The starting design was a nanobody of 112 residues, set against a cyclic nucleotide-binding domain-containing protein from an unclassified Candidatus Tectomicrobia bacterium. Every structure and binding outcome described here was computed, and none was measured.

Target sequence: MDKLECVARIPLFEGFPQRLLKKIGALCVERNYQANEVICREGTTGLGLFFIVEGWVEVFGTSRAGREKSLALLGPGEMFGEMMILDNHPRSASVRSMQPATCYLMPQWDFKRLLKDYPEIAVKMLPTLVKRIRELDKAMVG

Starting nanobody, numbered sequentially along the chain: EVQLVESGGGLVQAGGSLRLSCVASGIDVSGNMMAWYRQPPGNERDWVATILKDRTPYADSVKGRFTVSRDNAKNTLYLQMNSLEPEDTATYYCWDRNNQIWGQGTLVTVSS

Modelled complex:
């Protein structure tokens, strides 16, 4: 599957004209990971937004007791790293691949500029963010 | 004592089915990320499937043939294995990611 087809399948970019999808693809760098490879570490800054093309990743954090705790599983078409970009704080969780995985990385500066040029992308992110907030609320109640 | 105990392994002909069970004792695993791994003879342990909440990813080699599920009332994780192939021969391990506990394993042998 070529890069334009991969970008077109990402829900965040669904329905955009081909010219915009090509521009988005040009901003992305392909990253390939082995199984069990750490992609992002809690407490670090700076890479950008990741879109999963192939494979599954685990989002995990460290409890006060020092133990790793799994927070989420993310698969093809999903993104991670968005909160660090939006609020400029260090990553609150780590991400590792569960199997060999391919991601597209959009550098932070490029994504911020893309949002300024195409604010409808930010609107499309809102349902994902709301879902993640609701899942956190359920964990706290329950 | 916290432990995971796998059962249901055995000898089966190619094309057959088996259902593995993993019973947890000493803790409630209902909210935990649980996984199945397998170790073929002479090889390293390979990931098979995971369950967390409503997400159940599978390794490509087993997708469509294996199904992971859990019964929270019985504190049990299951692996339903259909259309078994000789390449599925391995010791199968249950893993609780949250507590970092492995079971002892159950041997599955698939003959042609």
């Amino acid at each position: 599957m070529d890069k334009l087809e991969c970008v077109a399948r990402i829900p965040l970019f669904e329905g955009f004209p081909q010219r915009l999808l090509k521009k988005i693809g040009a901003l992305c760098v392909e990253r390939n990971y082995q199984a069990n490879e750490v992609i992002c570490r809690e407490g670090t800054t700076g890479l950008g937004l990741f879109f999963i093309v192939e494979g599954w990743v685990e989002v995990f954090g460290t409890s006060r007791a020092g133990r790793e705790k799994s927070l989420a599983l993310l698969g093809p078409g999903e993104m991670f790293g968005e909160m660090m970009i939006l609020d400029n704080h260090p990553r609150s969780a780590s991400v590792r691949s569960m199997q060999p995985a391919t991601c597209y990385l959009m550098p932070q500066w490029d994504f911020k500029r893309l949002l300024k040029d195409y604010p409808e992308i930010a609107v499309k992110m809102l349902p994902t963010l709301v879902k993640r907030i609701r899942e956190l609320d359920k964990a706290m109640v329950g | 004592e916290v432990q995971l105990v796998e059962s249901g392994g055995g000898l089966v002909q190619a094309g057959g089915s088996l259902r593995l069970s993993c019973v947890a004792s000493g803790i409630d695993v209902s909210g935990n990320m649980m996984a199945w791994y397998r170790q073929p003879p002479g090889n390293e342990r390979d990931w098979v499937a995971t369950i967390l909440k409503d997400r159940t990813p599978y390794a490509d080699s087993v997708k469509g043939r294996f199904t992971v599920s859990r019964d929270n009332a019985k504190n049990t994780l299951y692996l339903q294995m259909n259309s078994l192939e000789p390449e599925d021969t391995a010791t199968y391990y249950c893993w609780d990611r949250n507590n970092q506990i492995w079971g002892q394993g159950t041997l599955v042998t698939v003959s042609s």

The binder lay across the target's strands and adjoining loops. Met33 of CDR1 touched the target's Glu58, Ser70, Leu73 and Met98, while framework Trp47 and Thr50 of CDR2 also rested on Met98. Further along CDR2, Leu52, Arg55 and Pro57 gathered around the target's Leu73, with Arg55 forming a salt bridge to its Glu78. Arg97 of CDR3 paired with the target's Glu58 and Glu68.

The first variant combined P57W and Q100Y. Pro57 had rested on the target's Trp56 and Leu73, while Gln100 in CDR3 only grazed its Glu68. The model suggested that the pair left affinity far lower than before. No reliable binding arrangement emerged. An indole may have been too large for the proline's place, although either edit could have contributed.

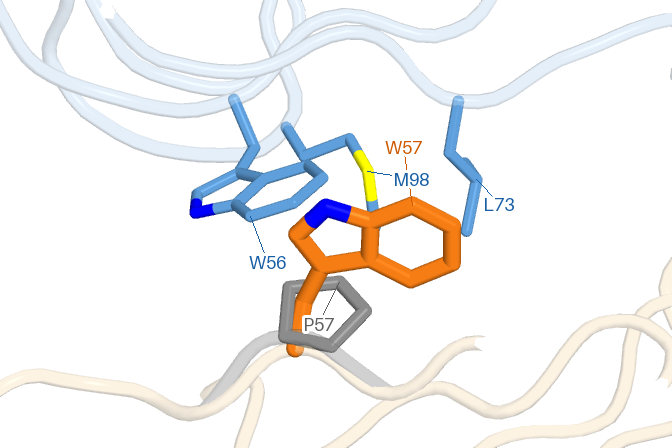
P57W near the target's Trp56, Leu73 and Met98, laid onto the earlier pose, with the old side chain gray, the new one orange and target residues blue. Throughout, dashed lines are the polar contacts of just the one model drawn; the description keeps to bonds found in a majority of the models.

T50R and L52F altered two CDR2 residues, the threonine lying against the target's Met98 and the leucine against its Ala72 and Leu73. In predicted binding, this variant underperformed the starting design. Yet Arg50 made a salt bridge to the target's Glu58, and Phe52 spread along Ser70 through Leu73. These gains did not explain the result, though confining a charged arginine beside a methionine may have carried a cost.

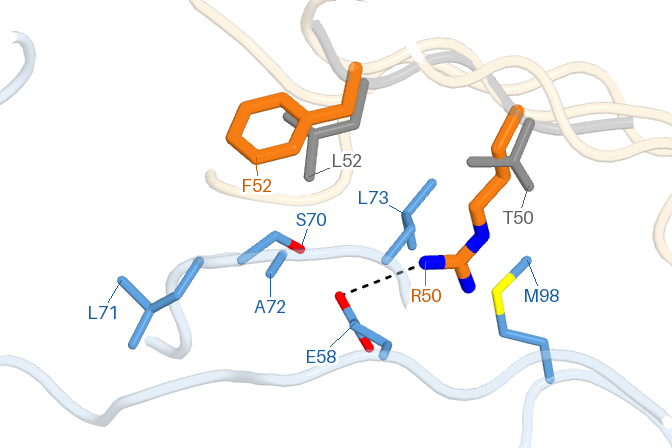
L52F and T50R with the target's Glu58, Ser70 through Leu73, and Met98.

M33L replaced the methionine spanning the target's Glu58, Ser70, Leu73 and Met98, and N98H replaced a CDR3 asparagine that brushed its Glu68 through Ser70. With these edits, predicted association seemed to improve. Leu33 kept all but the Met98 contact, and His98 lay against the target's Arg67 and hydrogen-bonded to the Glu68 backbone. A firmer CDR3 contact was a plausible cause, though the edits were not separated. Both were carried forward in the new best design so far.

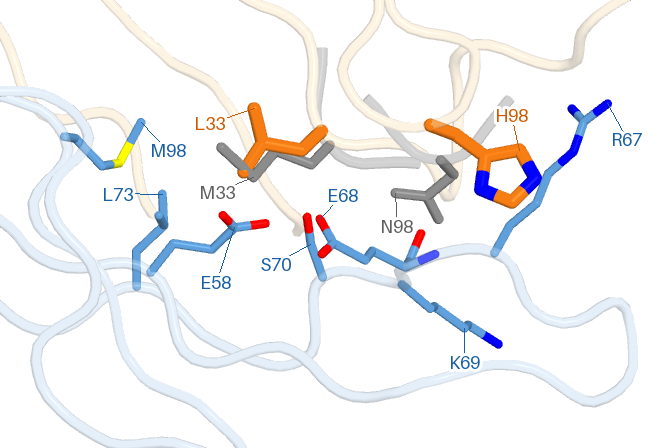
M33L and N98H with the target's Glu58, Arg67 through Ser70, Leu73 and Met98.

L52E put a carboxylate in place of the leucine, which now covered the target's Ser70, Ala72 and Leu73. Modelled affinity fell far below that of the best design so far. Glu52 scarcely reached Leu73, the binder shifted, and its Leu33 and Thr50 lost contacts too. This largely nonpolar patch probably offered nothing to repay the cost of stripping water from a charge.

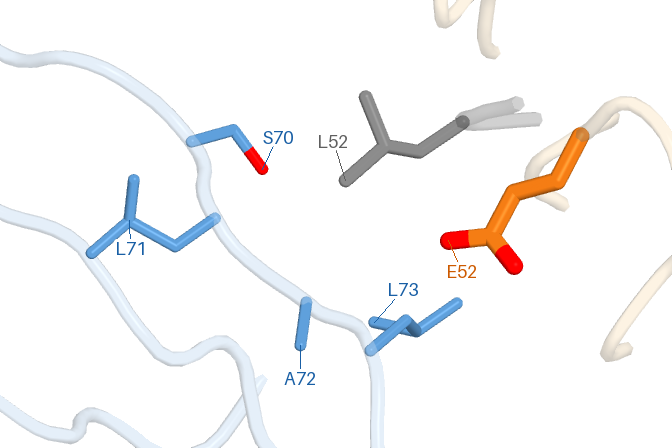
L52E beside the target's Ser70, Leu71, Ala72 and Leu73.

L52I changed the same leucine, and K53R changed its neighbor, which hydrogen-bonded to the backbone of the target's Leu71. The variant's predicted binding fell well short of the best design so far. Arg53 preserved the bond, but Ile52 touched only Leu73, and packing thinned at the binder's Leu33, Thr50 and Arg55. Isoleucine branches closer to the backbone than leucine and may have fitted the strand poorly, though a cost from arginine could not be excluded.

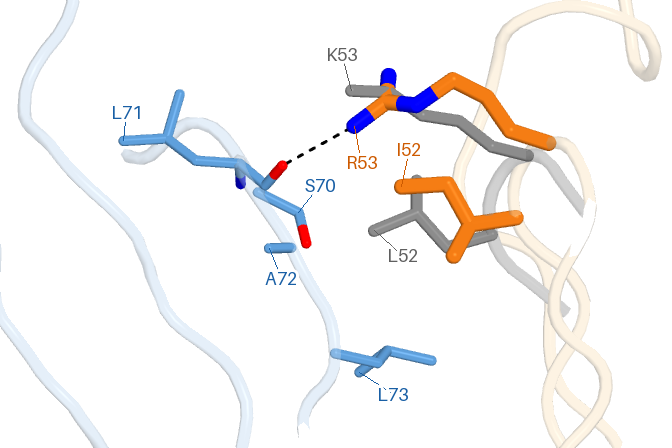
L52I and K53R along the target's Ser70 through Leu73.

R97Y exchanged the arginine that bridged the target's Glu58 and Glu68 while lying close to its like-charged Arg96. With this edit, association seemed to deteriorate in the model. Tyr97 settled on the target's Met98, both salt bridges vanished, and the binder's His98 lost its backbone hydrogen bond. Pairing with the glutamates was apparently worth more than relief from the neighboring positive charge.

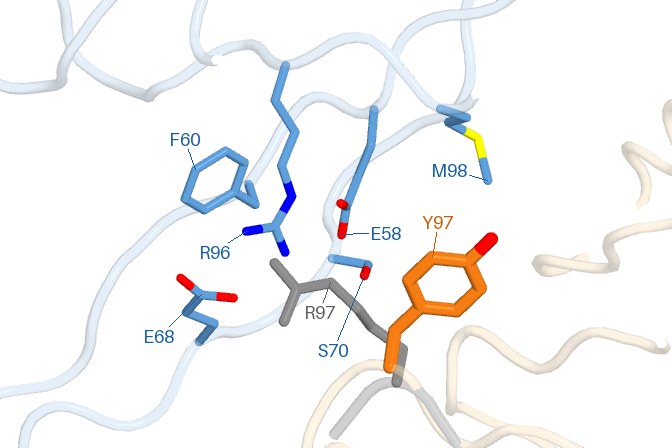
R97Y among the target's Glu58, Phe60, Glu68, Ser70, Arg96 and Met98.

The next variant joined R97Y, at that same bridging arginine, to L33V, at the leucine touching the target's Glu58, Ser70 and Leu73. The model suggested much lower affinity than for the best design so far, and could not place the binder with confidence. Since R97Y alone had been less damaging, valine appeared to add to the loss, perhaps because it was too short to fill the leucine's space.

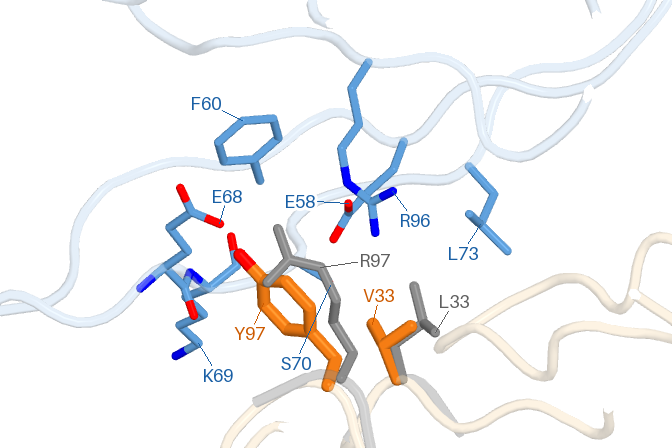
R97Y and L33V laid onto the earlier pose, near the target's Glu58, Glu68, Ser70, Leu73 and Arg96.

K53G removed the side chain of the residue bonded to the target's Leu71 backbone, while H98E replaced the histidine contacting its Arg67 and Glu68. Predicted binding paralleled the best design so far. Gly53 made no lasting contact, and Glu98 only skimmed the target's Arg67 through Lys69. Neither hydrogen bond seemed indispensable, although attraction between Glu98 and those basic residues may have offset a loss. Neither edit was kept.

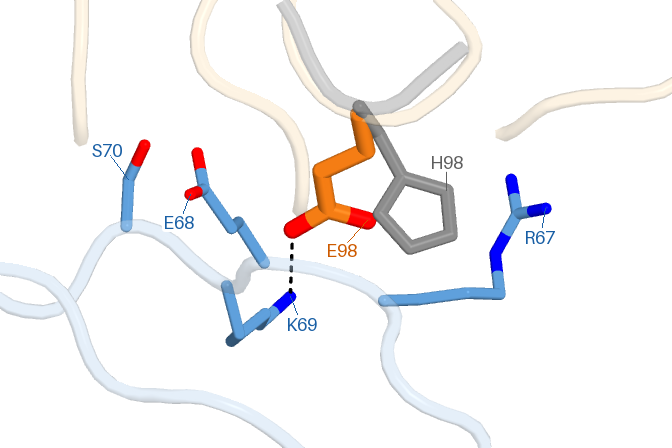
H98E beside the target's Arg67, Glu68, Lys69 and Ser70.

L33Y, made alone, brought an aromatic ring to the leucine's site against the target's Glu58, Ser70 and Leu73. With it, predicted association seemed to improve. Tyr33 retained those contacts, reached the target's Met98 and hydrogen-bonded to its Arg96, while the binder's Trp47 and Pro57 also closed on Met98. A broad ring with a polar tip likely suited this mixture of nonpolar and charged surface. The variant became the best design so far.

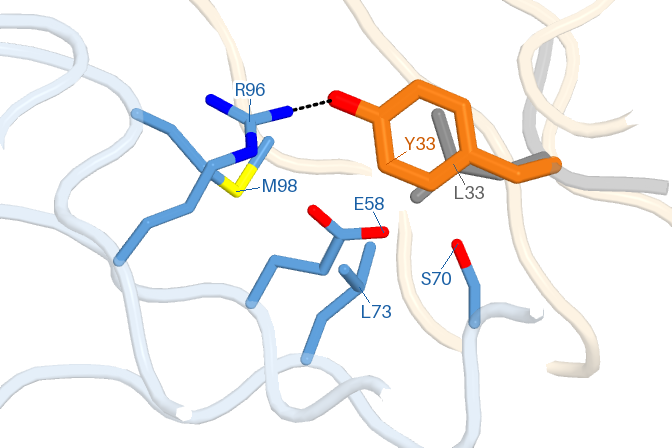
L33Y with the target's Glu58, Ser70, Leu73, Arg96 and Met98.

P57L was then paired with H98W. The proline sat against the target's Trp56, Leu73 and Met98, and the histidine against its Arg67 and the Glu68 backbone. The model suggested that these edits left affinity far lower, and it found no dependable pose. Losing proline's backbone restraint or adding bulk in CDR3 could each have been responsible.

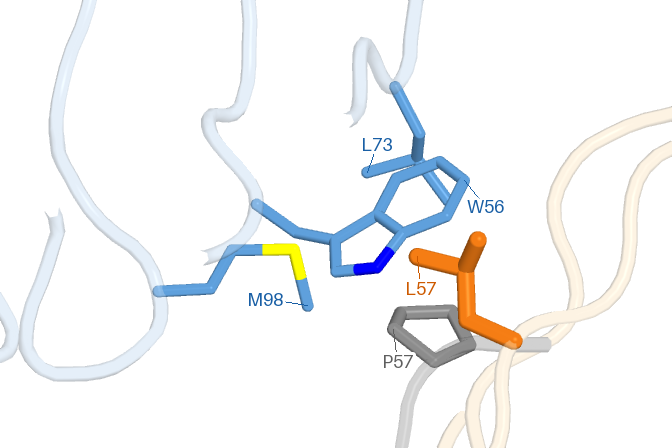
P57L near the target's Trp56, Leu73 and Met98.

Another variant combined P57L with H98Q, giving the histidine's site beside the target's Arg67 a flexible amide. Its predicted binding greatly underperformed the best design so far, again without a settled arrangement. Because two very different residues at binder position 98 gave the same result, and glutamate had been tolerated there, the shared P57L was the likelier cause.

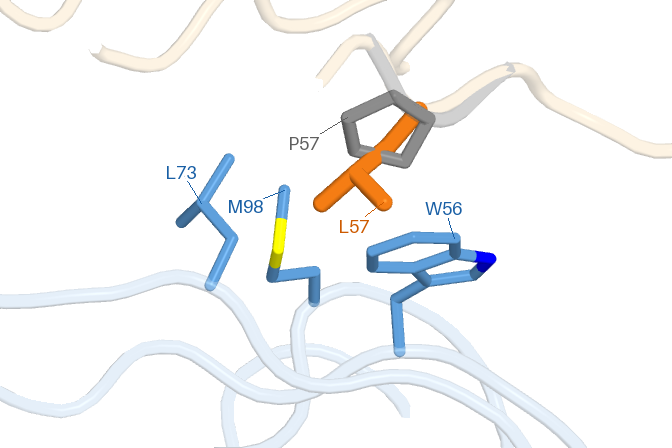
P57L laid onto the earlier pose, with the target's Trp56, Leu73 and Met98.

Y33L withdrew the tyrosine that reached the target's Arg96 and Met98, and P57W replaced the proline beside its Trp56. Modelled association seemed to deteriorate sharply, leaving no trustworthy pose. This sequence differed from the earlier Leu33 and His98 design, which had docked well, only by P57W. Tryptophan at that site therefore appeared sufficient to disrupt the fit.

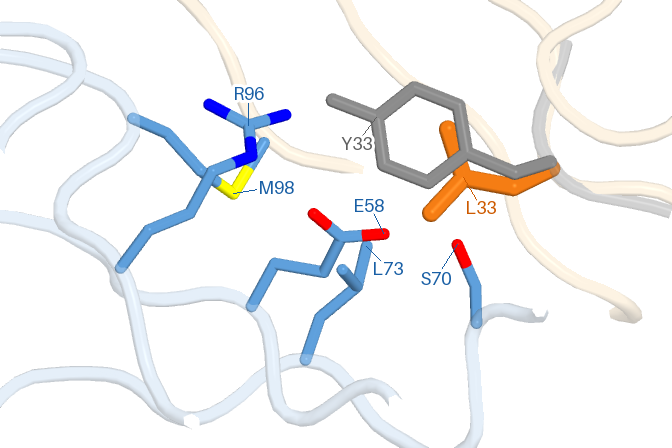
Y33L laid onto the earlier pose, among the target's Glu58, Ser70, Leu73, Arg96 and Met98.

Y33G and P57F changed the same two residues, both of which had touched the target's Leu73 and Met98. The model suggested lower affinity than for the best design so far. Gly33 made no consistent contact, and the binder moved, placing Phe57 on the target's Trp56, Met98 and Gln99 and bringing framework residues to its Ala35, Asn36 and Pro100. The ring seemed to find room in a different pose, perhaps one permitted by removing the tyrosine.

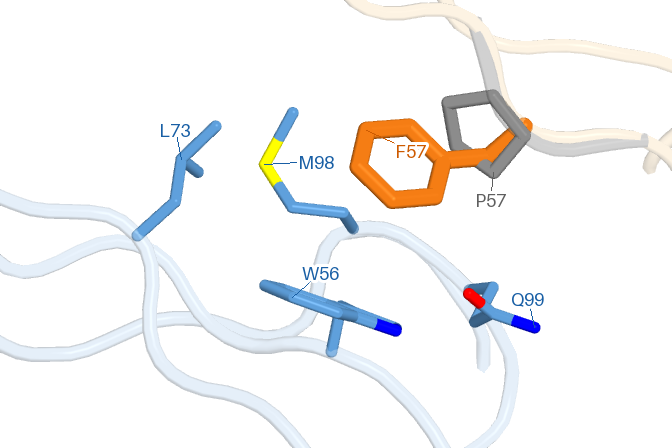
P57F with the target's Trp56, Leu73, Met98 and Gln99, the old binder laid onto the new pose.

Y33W enlarged the ring lying between the target's Glu58 and Leu73, while P57M put a flexible chain in the proline's place beside its Trp56. In predicted binding, the variant trailed the best design so far by a wide margin. With no credible pose to inspect, crowding by tryptophan could not be distinguished from the loss of proline.

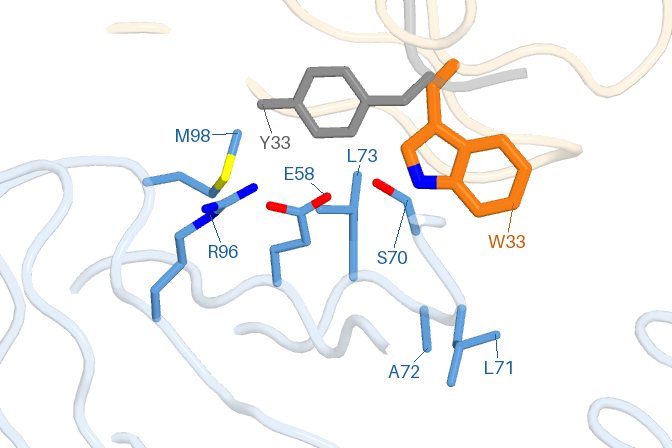
Y33W with the target's Glu58, Ser70 through Leu73, Arg96 and Met98.

R55T and P57I altered two residues resting on the target's Trp56 and Leu73, the arginine also bonding to the Leu73 backbone and to Glu78. With this pair, computed association seemed to weaken greatly. Thr55 kept the packing but lost both polar links, and Ile57 touched Trp56 and Met98 without reaching Leu73. Nonpolar contact alone was probably a poor substitute, though the share due to each edit was unknown.

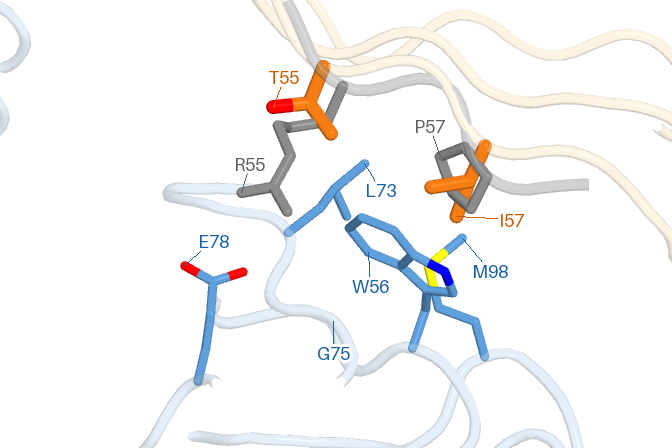
R55T and P57I with the target's Trp56, Leu73, Gly75, Glu78 and Met98.

P57W was next combined with R97L, changing both the proline against the target's Trp56, Leu73 and Met98 and the arginine paired with its Glu58 and Glu68. The model suggested far lower affinity and gave no firm placement. Leucine could form no salt bridges, which likely compounded the poor fit already seen with Trp57.

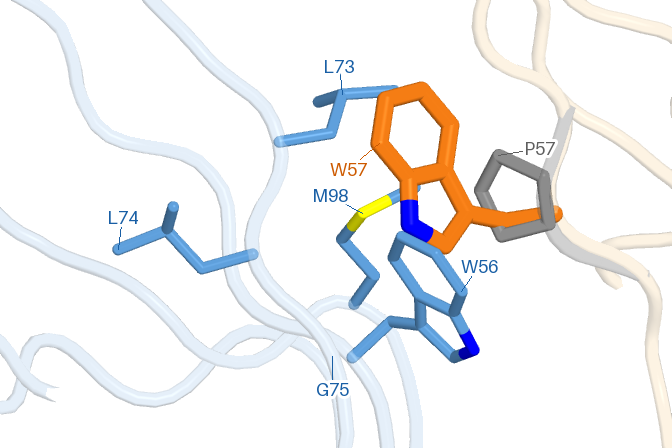
P57W laid onto the earlier pose, near the target's Trp56, Leu73 through Gly75, and Met98.

L52F and H98Y introduced aromatic residues where leucine touched the target's Ser70, Ala72 and Leu73 and histidine met its Arg67 and Glu68. The variant's predicted binding outperformed the best design so far, and both edits were kept. Phe52 added the target's Leu71, while Tyr98 gave up the backbone hydrogen bond and lay along Arg67, Glu68 and Lys69. Wider coverage of the strand probably helped, though neither edit was tested alone. The result also cast suspicion on T50R in the earlier pairing with L52F, albeit in a different background.

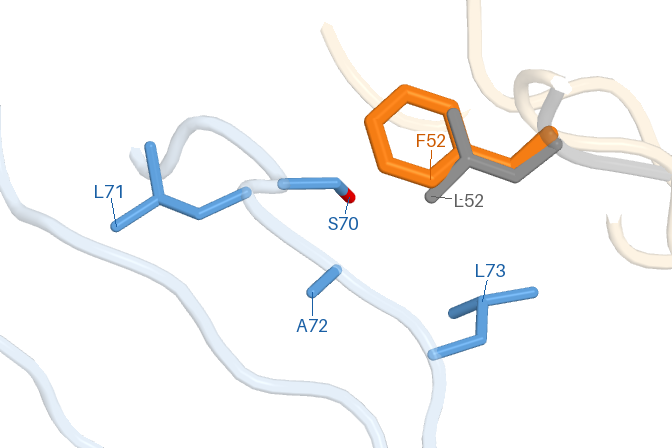
L52F along the target's Ser70, Leu71, Ala72 and Leu73.

F52G and K53F moved the aromatic side chain one position along CDR2, replacing the phenylalanine on the target's Ser70 through Leu73 and the lysine bonded to its Leu71. With these edits, predicted association seemed to deteriorate. Gly52 held no stable contact, Phe53 reached the target's Lys138 and Ala139, and the binder's Tyr33 lost Glu58 and Met98. The binder's Asp54 also approached the like-charged target Glu135. The new peripheral packing apparently could not make up for uncovering the strand.

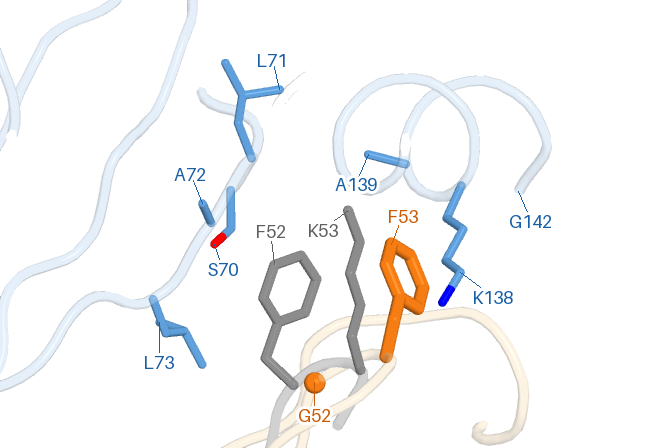
F52G and K53F with the target's Ser70 through Leu73, Lys138, Ala139 and Gly142.

The best design overall was thus the L52F and H98Y variant. It differed from the start by M33Y, L52F and N98Y, had a confidently modelled interface, and was predicted to bind far better.

Final sequence: EVQLVESGGGLVQAGGSLRLSCVASGIDVSGNYMAWYRQPPGNERDWVATIFKDRTPYADSVKGRFTVSRDNAKNTLYLQMNSLEPEDTATYYCWDRYNQIWGQGTLVTVSS

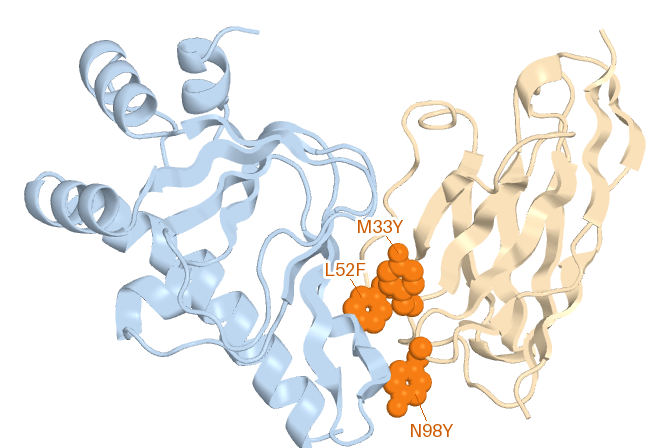
The final complex, with the target pale blue, the binder pale orange and the side chains that differ from the start as orange spheres.

For this target, the predictions favored close coverage of Leu73, Met98 and the surface around them. Binder position 33 did best with tyrosine, whose ring spanned the target's Glu58, Ser70, Leu73 and Met98, although its hydrogen bond to Arg96 did not persist in the final model. Position 52 suited leucine or phenylalanine lying along the target's Ser70 through Leu73. Compact, rigid Pro57 was favored beside the target's Trp56: every variant that replaced it fared worse, though each carried a second edit. Trp47 and Thr50 completed the packing on Met98.

Around this core, the predictions favored positive charges facing the target's glutamates, with Arg97 pairing with Glu58 and Glu68 and, on less direct evidence, Arg55 with Glu78. Binder positions 53 and 98 seemed more permissive, with Lys53 and Tyr98 in the best design. The predictions weighed against a negative charge at position 52, bulk at 57 and an uncharged residue at 97, and more tentatively against very small or beta-branched residues at 33 and 52 and arginine at 50.